Side-chain replacements in an antibody Fv against UPF0235 protein ENL64_08890

The target is UPF0235 protein ENL64_08890, from an Anaerolineae bacterium.

Target sequence: MKTLNWVGEDAFPVWVKPRAGRDQVIGLREGALHVALKSPPVEGRANEALLRFLAEVLEVRPGQVALVSGERSRHKVVRISGLAPEELRRRLEAVLRQVGGGEERHV

Starting Fv, with heavy chain (HC) and light chain (LC) each numbered sequentially: VH: QVQLVESGGGVVQPGRSLRLSCAASGFTFDEYGMHWVRQTTGKGLEWVAIISYGGSVQYYADSVKGRLTISRDNSKNTLYLQMNSLRVEDTALYYCARQGYDPERTLIGMDIWGQGTMVTVSS VL: DIQMTQSPSTLSASVGDRVTITCRASQSIGDDLAWYQQKPGKAPNLLIYKASSLQSGVPSRFSGSGSGTEFTLTISSLQPDDFATYYCQQLYRGFTFGQGTRVEIK

Folding the sequences together gives this model.
């Protein structure tokens, strides 16, 4: 059974697929949220696009999403502030349900 | 003061296209997710689609996937529904609606609705 | 898909009556349920969110209860303004509405 490898109660790993046709949540990949982004893998732009996209996915404000690690890596850790841990979990579960057991791609 | 106004409805033949618009005023449009909901006498209210406040995330009801496309232009405070390959069963009053949030940012349902725009698909 | 079934479909009542409307989900949705009121020719209005929380501006005679699969909307003393159609909606997976309950004057 696939599960997200939470970092504490408010952060989780993200695996970024750059240069995609559109921004979207693909599903889970090796315990990380698998996210496709249109942005090229230029460090500042890709990170900004990821954080804005995740804010919209989770229905939080952009300032509530912070990059914890992985500034120059497609394997990142993201923290969400201003939500109770249980509510954050509910929202991520809802996102994954909407993806319908999302397709996991080889890398 | 908070208002949503739909437009673009009309009578069309099956297989044709329409684009609905929803003009928003009285609130900060780019802070809210937005929905389209349609209504018929036979089926009541039917959710169609949601778009995130920035426009990057969209979800659709299974019945409309691949034919209807939700979009928004935050610089014009306008929500859109592009309707392609229209069918008789798409005949309905189409509402736009704002996603509501409580002070703790929990999703609470649709707190502001427009008056609706009528789409009739008939041969 | 999560189906939402309301009962009754139509309810006849008099001013002052206590009215109860039931909504059942085909699977557990926790408390991710909203209630709406719709008057003829008008858009729906949000009444209740998270199963039991009253939306701002909604009279206190409205209340909601339930969790999981069974939910109720109660109007403690029906007023003339309350003759309308009521819809429940789940927000757990998608945004499915119930079929509606029309409350009519007896």
């Amino acid at each position: 059974m696939k599960t997200l490898n939470w970092v504490g109660e408010d952060a989780f790993p993200v695996w970024v697929k750059p240069r995609a046709g559109r921004d979207q949540v693909i599903g889970l990949r090796e315990g990380a949220l698998h996210v496709a982004l249109k942005s090229p893998p230029v460090e500042g732009r890709a990170n900004e696009a990821l954080l804005r996209f995740l804010a919209e996915v989770l229905e939080v404000r952009p300032g509530q999403v912070a990059l914890v690690s992985g500034e120059r890596s497609r394997h990142k850790v993201v923290r969400i502030s201003g939500l109770a841990p249980e509510e954050l979990r509910r929202r991520l579960e809802a996102v994954l349900r909407q993806v319908g057991g999302g397709e996991e791609r080889h890398v | 003061q908070v208002q949503l106004v739909e437009s673009g409805g009309g009578v069309v033949q099956p297989g044709r296209s329409l684009r609905l618009s929803c003009a928003a005023s009285g609130f900060t449009f780019d802070e809210y997710g937005m929905h389209w909901v349609r209504q018929t006498t036979g089926k009541g209210l039917e959710w169609v689609a949601i778009i995130s406040y920035g426009g990057s995330v969209q979800y659709y009801a299974d019945s409309v996937k691949g034919r209807l496309t939700i979009s928004r232009d935050n610089s014009k405070n306008t929500l859109y529904l592009q309707m392609n390959s229209l069918r008789v069963e798409d005949t309905a009053l189409y509402y736009c609606a704002r996603q509501g949030y409580d002070p703790e940012r929990t999703l609470i349902g649709m707190d502001i609705w427009g008056q609706g725009t009528m789409v009739t698909v008939s041969s | 898909d999560i189906q939402m079934t309301q009962s009754p479909s139509t309810l006849s009542a008099s001013v002052g009556d206590r009215v109860t409307i039931t909504c059942r989900a085909s699977q557990s949705i926790g408390d991710d349920l909203a209630w709406y009121q719709q008057k003829p020719g008008k858009a729906p209005n949000l009444l209740i969110y998270k199963a039991s929380s009253l939306q701002s501006g909604v009279p206190s005679r409205f209340s909601g209860s339930g969790s999981g699969t069974e939910f109720t909307l109660t109007i403690s003393s029906l007023q003339p303004d309350d003759f309308a159609t009521y819809y429940c909606q789940q927000l757990y997976r998608g945004f499915t509405f119930g079929q509606g309950t029309r409350v009519e004057i007896k």

Every structure and binding effect here is computed rather than measured.

Candidate 1. HC S56T is predicted to weaken binding. In CDR-H2 of the parent sequence, Ser56 rests against target Phe53 and hydrogen-bonds to target Glu56 through both backbone and side chain. Threonine keeps the hydroxyl and adds only a methyl group, yet the complex cannot be modelled reliably, so the cause stays open.

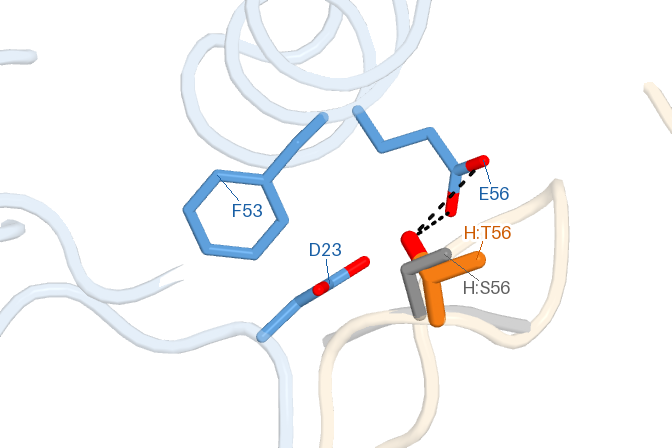
HC S56T beside target Phe53 and Glu56, with the old side chain gray, the new one orange and target residues blue. Each close-up shows one of several predicted models, with close polar atoms joined by dashes; some don't hold up in repeat predictions, and the text doesn't count them.

Candidate 2. With HC R105E, we expect a looser hold on the target. Arg105, in CDR-H3, sits near the like-charged target Arg61 and makes a backbone hydrogen bond to target Arg91. Reversing the charge looks attractive on paper, but no dependable binding geometry emerges, and the old contacts don't tell us why.

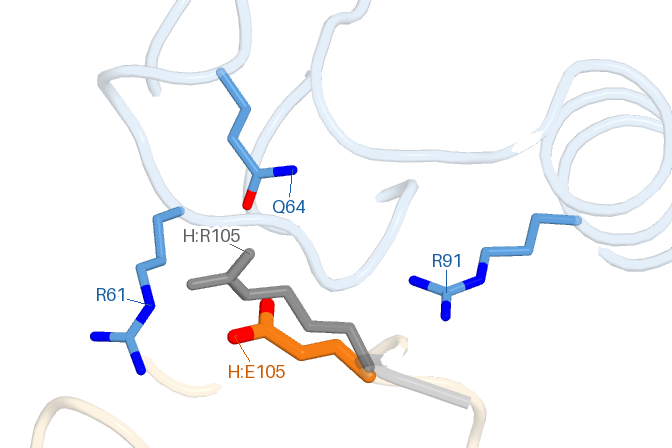
HC R105E, laid onto the parent's pose, with target Arg61 and Arg91.

Candidate 3. For HC G55P, the computed call is unfavorable. The backbone of Gly55, in CDR-H2, hydrogen-bonds to target Glu56. Proline has no amide hydrogen and restricts the backbone, so it plausibly disrupts this turn, although the variant's placement is too uncertain to confirm that.

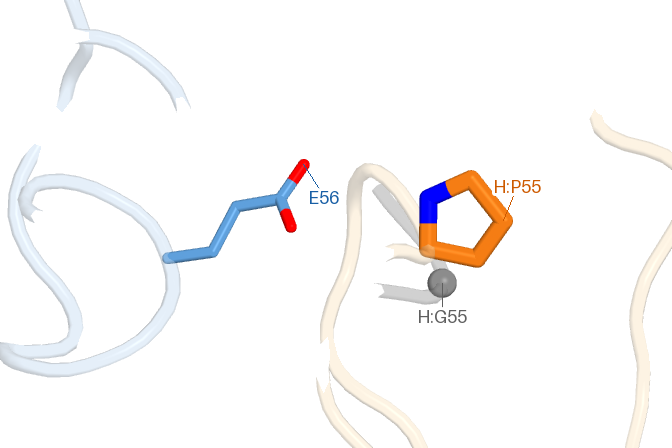
HC G55P with target Glu56.

Candidate 4. HC S52G gives a predicted loss in affinity. Ser52, also in CDR-H2, touches and hydrogen-bonds to that same target Glu56. Again we get no trustworthy model. Removing the hydroxyl probably takes away part of the nest that holds the carboxylate.

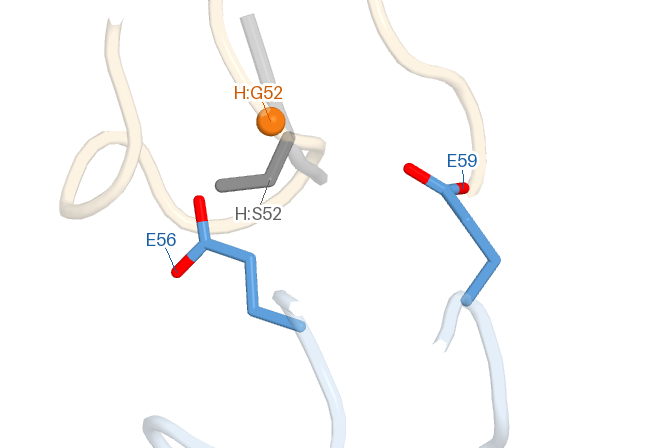
HC S52G with target Glu56 and Glu59.

Candidate 5. LC G94L is predicted to improve binding greatly. Gly94, in CDR-L3, only grazes target Gln98, whereas Leu94 makes a backbone hydrogen bond to it. Meanwhile, LC Tyr92 loses a hydrogen bond to target Arg97. Replacing a flexible glycine may steady the loop against this helix. This becomes the parent sequence.

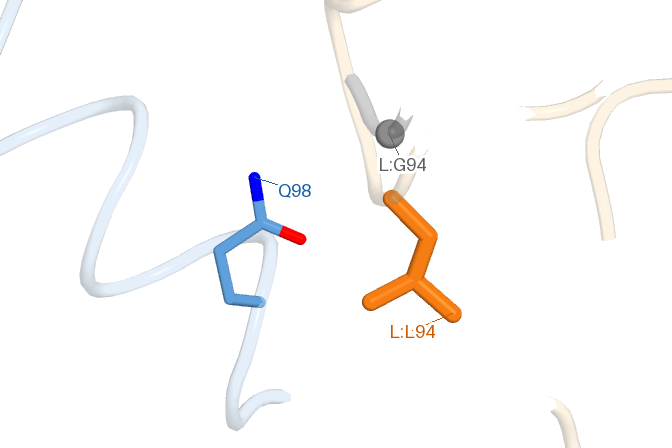
LC G94L with target Gln98.

Candidate 6. With LC R93K, the modelled hold is neither tighter nor looser. Arg93, in CDR-L3, lies along target Arg97 and hydrogen-bonds to its backbone. Lysine keeps the packing without the bond, suggesting that the bond adds little. We keep arginine.

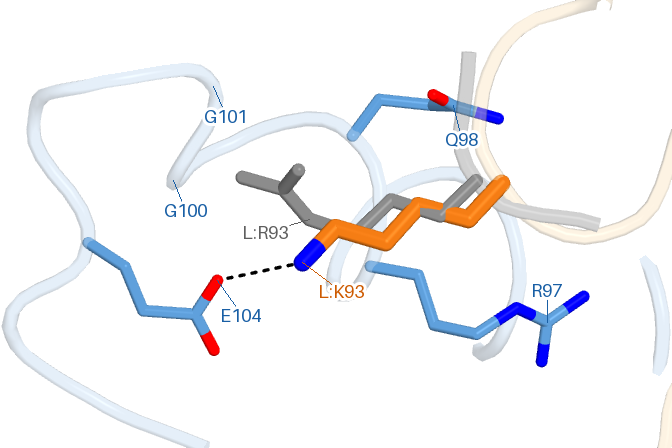
LC R93K with target Arg97 and Gln98.

Candidate 7. For LC D32E, the computed call is neutral. Asp32, in CDR-L1, forms a salt bridge with target Arg90, while the longer glutamate pairs with target Arg97 instead. LC Lys50 also stops crowding the like-charged Arg90. Swapping partners seems an even trade here, and the parent sequence stays.

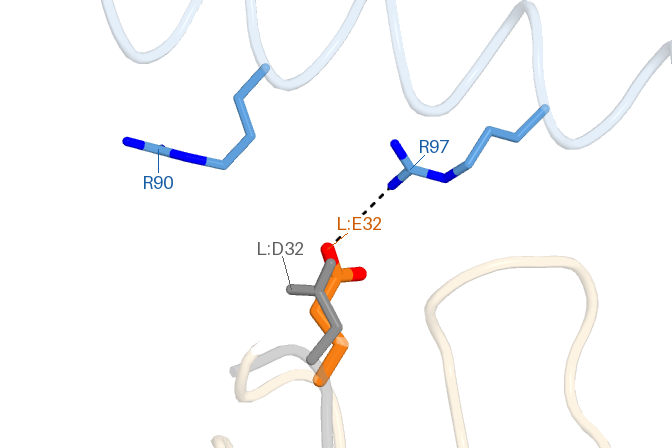
LC D32E with target Arg90 and Arg97.

Candidate 8. HC Y101K leaves predicted affinity about the same. Tyr101, in CDR-H3, packs against and hydrogen-bonds to target Glu59. Lysine could in principle pair with that acid, but it finds no lasting contact, and HC Leu107 loses touch with Glu59 too. These contacts appear dispensable, and the replacement is set aside.

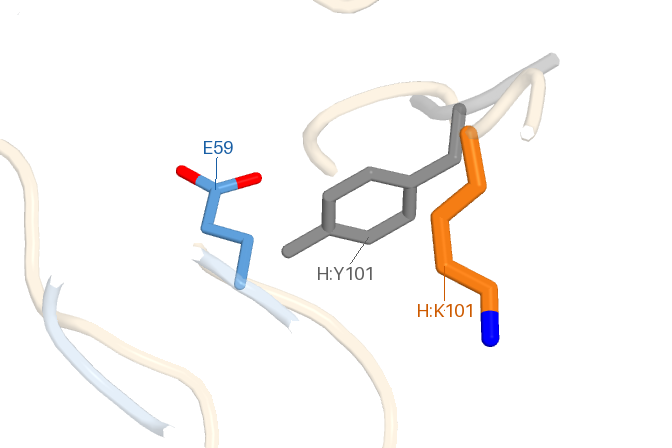
HC Y101K with target Glu59.

Candidate 9. HC Q99R is predicted to strengthen binding greatly. Gln99, in CDR-H3, has no stable partner on the target. Arginine reaches Glu59, in a target loop, packing against it and forming a salt bridge. HC Tyr53 now also packs against Glu59, and LC Asp32 gains a bridge to target Arg97. In exchange, HC Val57 leaves target Phe53, and HC Glu104 loses a backbone hydrogen bond to target Arg91. The likely lesson is that a positive charge pays when it actually reaches the acid. We carry this forward.

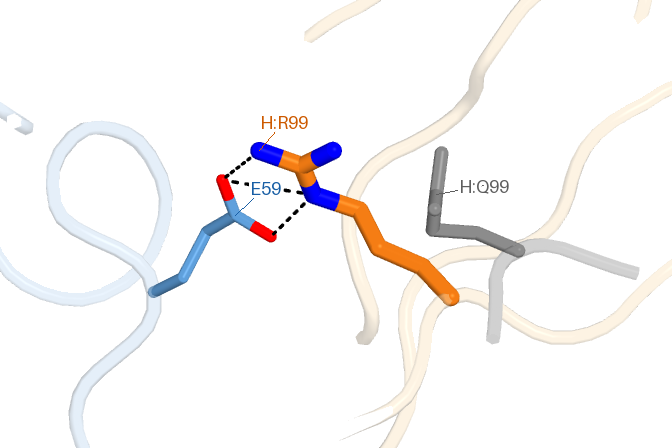
HC Q99R with target Glu59.

Candidate 10. With HC T106D, the expected hold is looser. Thr106, in CDR-H3, just brushes target Glu87 and Arg91. Aspartate presses against Glu87, putting negative charges together. That repulsion probably outweighs the packing regained by HC Ser52 on target Glu56 and HC Val57 on target Phe53. Threonine stays.

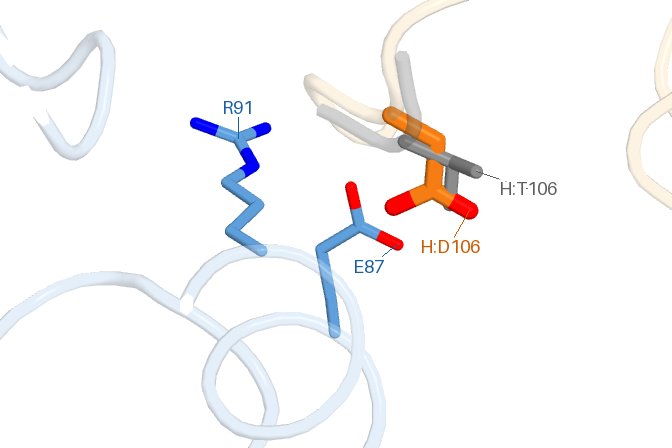
HC T106D with target Glu87 and Arg91.

Candidate 11. For HC Y101F, the prediction is neutral. In the current parent sequence, Tyr101 only skims target Glu59 and Arg91, and phenylalanine does likewise, while HC Val57 returns to target Phe53. The hydroxyl seems to matter little, and we leave the parent alone.

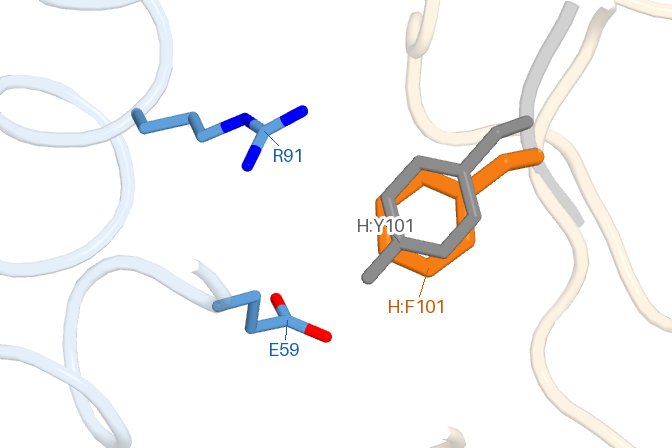
HC Y101F with target Glu59 and Arg91.

Candidate 12. HC S56I shows essentially no change in computed affinity. Isoleucine gives up serine's side-chain hydrogen bond to target Glu56, keeps the backbone one, and packs against target Arg52, Phe53 and Glu56. HC Ser52 also settles against Glu56. Packing may compensate for the lost bond. Isoleucine is branched like threonine, so branching alone cannot explain candidate 1, which also had a different parent. Serine stays.

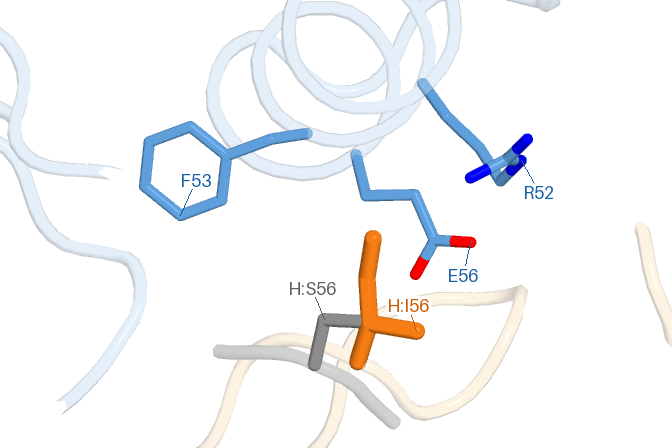
HC S56I with target Arg52, Phe53 and Glu56.

Candidate 13. HC Y101A has no clear effect on predicted binding. The ring's faint contact with target Glu59 and Arg91 disappears, and alanine makes no persistent contact of its own. Even the ring appears optional, but we gain nothing by removing it, so it stays.

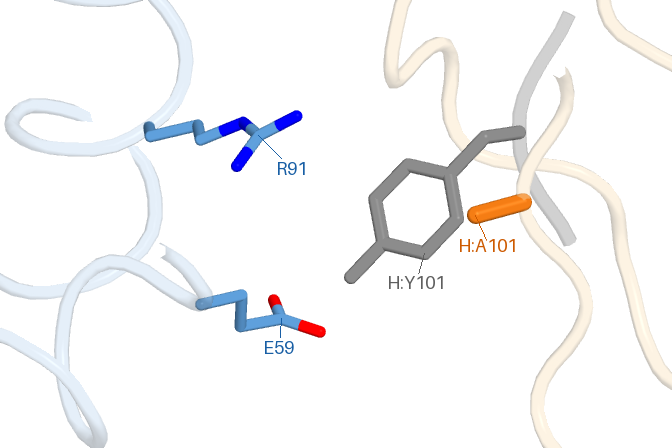
HC Y101A with target Glu59 and Arg91.

Candidate 14. With LC L94T, the modelled hold is about as tight as before. The backbone hydrogen bond to target Gln98 fades to a glancing contact, while HC Ser52 and Val57 pick up packing on target Glu56 and Phe53, respectively. So that bond alone probably doesn't explain leucine's advantage over glycine, and a less flexible backbone would fit both results. We retain leucine.

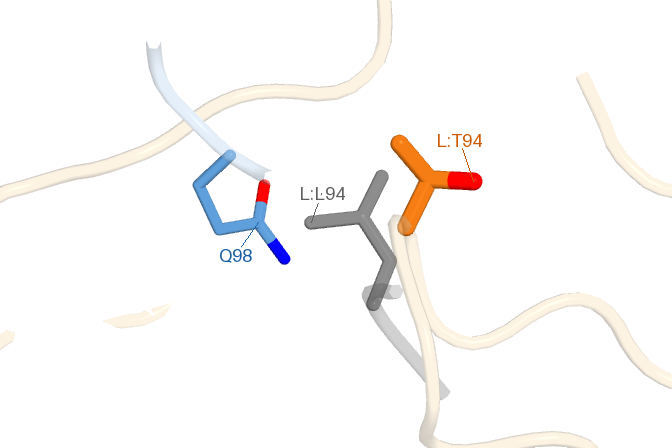
LC L94T with target Gln98.

Candidate 15. For HC Y101P, the computed verdict is neutral. Proline loses tyrosine's light touch on target Glu59 and Arg91. Its neighbor HC Asp102 gains a salt bridge to Arg91 but also approaches target Glu87, so attraction and repulsion may cancel. HC Val57 again meets target Phe53. The parent sequence is unchanged.

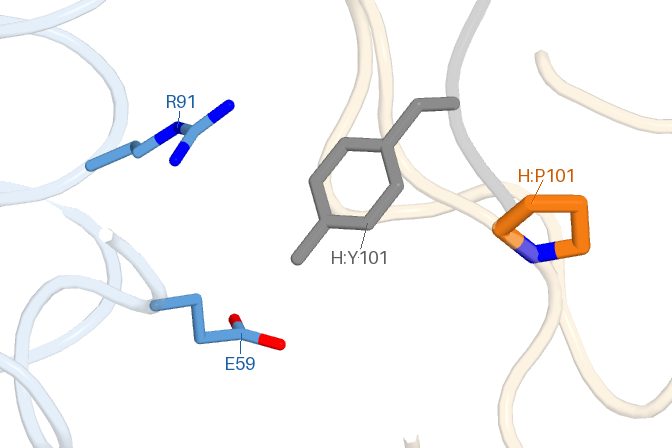
HC Y101P with target Glu59 and Arg91.

Candidate 16. LC D32E, now on the parent carrying HC Arg99, gives a predicted gain in affinity. Asp32 bridges both target Arg90 and Arg97, whereas glutamate commits to Arg90, adding packing to the salt bridge. HC Leu107 gains a backbone hydrogen bond to Arg90, and HC Val57 packs against target Phe53. This replacement was neutral earlier, so its value seems to depend on how the rest of the interface sits. We keep it.

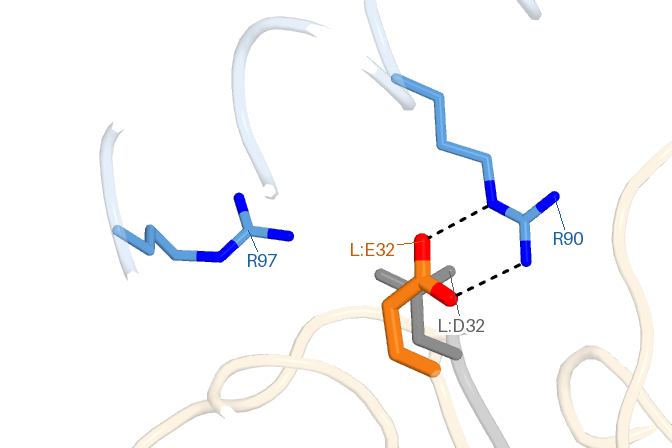
LC D32E with target Arg90 and Arg97.

The best design overall combines HC Q99R with LC D32E/G94L. It has a confidently modelled interface and is predicted to bind far better than the starting Fv.

Final sequence: VH: QVQLVESGGGVVQPGRSLRLSCAASGFTFDEYGMHWVRQTTGKGLEWVAIISYGGSVQYYADSVKGRLTISRDNSKNTLYLQMNSLRVEDTALYYCARRGYDPERTLIGMDIWGQGTMVTVSS VL: DIQMTQSPSTLSASVGDRVTITCRASQSIGDELAWYQQKPGKAPNLLIYKASSLQSGVPSRFSGSGSGTEFTLTISSLQPDDFATYYCQQLYRLFTFGQGTRVEIK

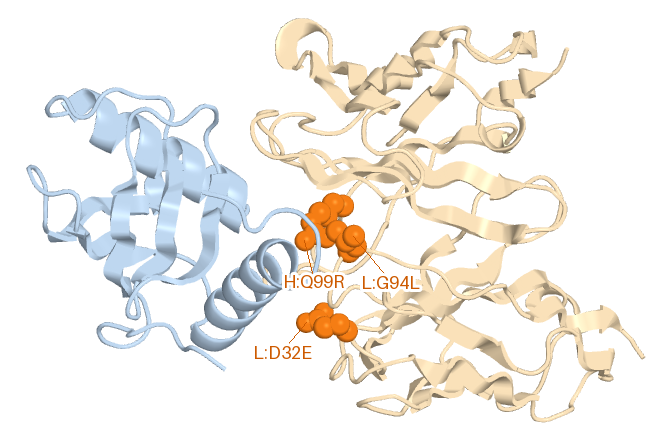
The final complex, with the target pale blue, the binder pale orange and the side chains of HC Q99R and LC D32E/G94L as orange spheres.

So what does this target want? The predictions favor a CDR-H2 that cradles target Glu56, using the hydroxyl of HC Ser52 and the backbone of HC Gly54, Gly55 and Ser56, with HC Tyr53 and Val57 packing alongside. They favor well-placed opposite charges: arginine at HC 99 for target Glu59 and, with that in place, glutamate at LC 32 for target Arg90. In CDR-L3, they favor LC Tyr92 and a long basic residue at LC 93 against target Arg97, and leucine or threonine at LC 94 beside target Gln98.

HC 101 tolerates very different side chains, with no predicted gain from any tried. The models argue against acids at HC 105 and 106, the latter facing target Glu87, and against glycine at HC 52, proline at HC 55 and, at least in the starting Fv, threonine at HC 56.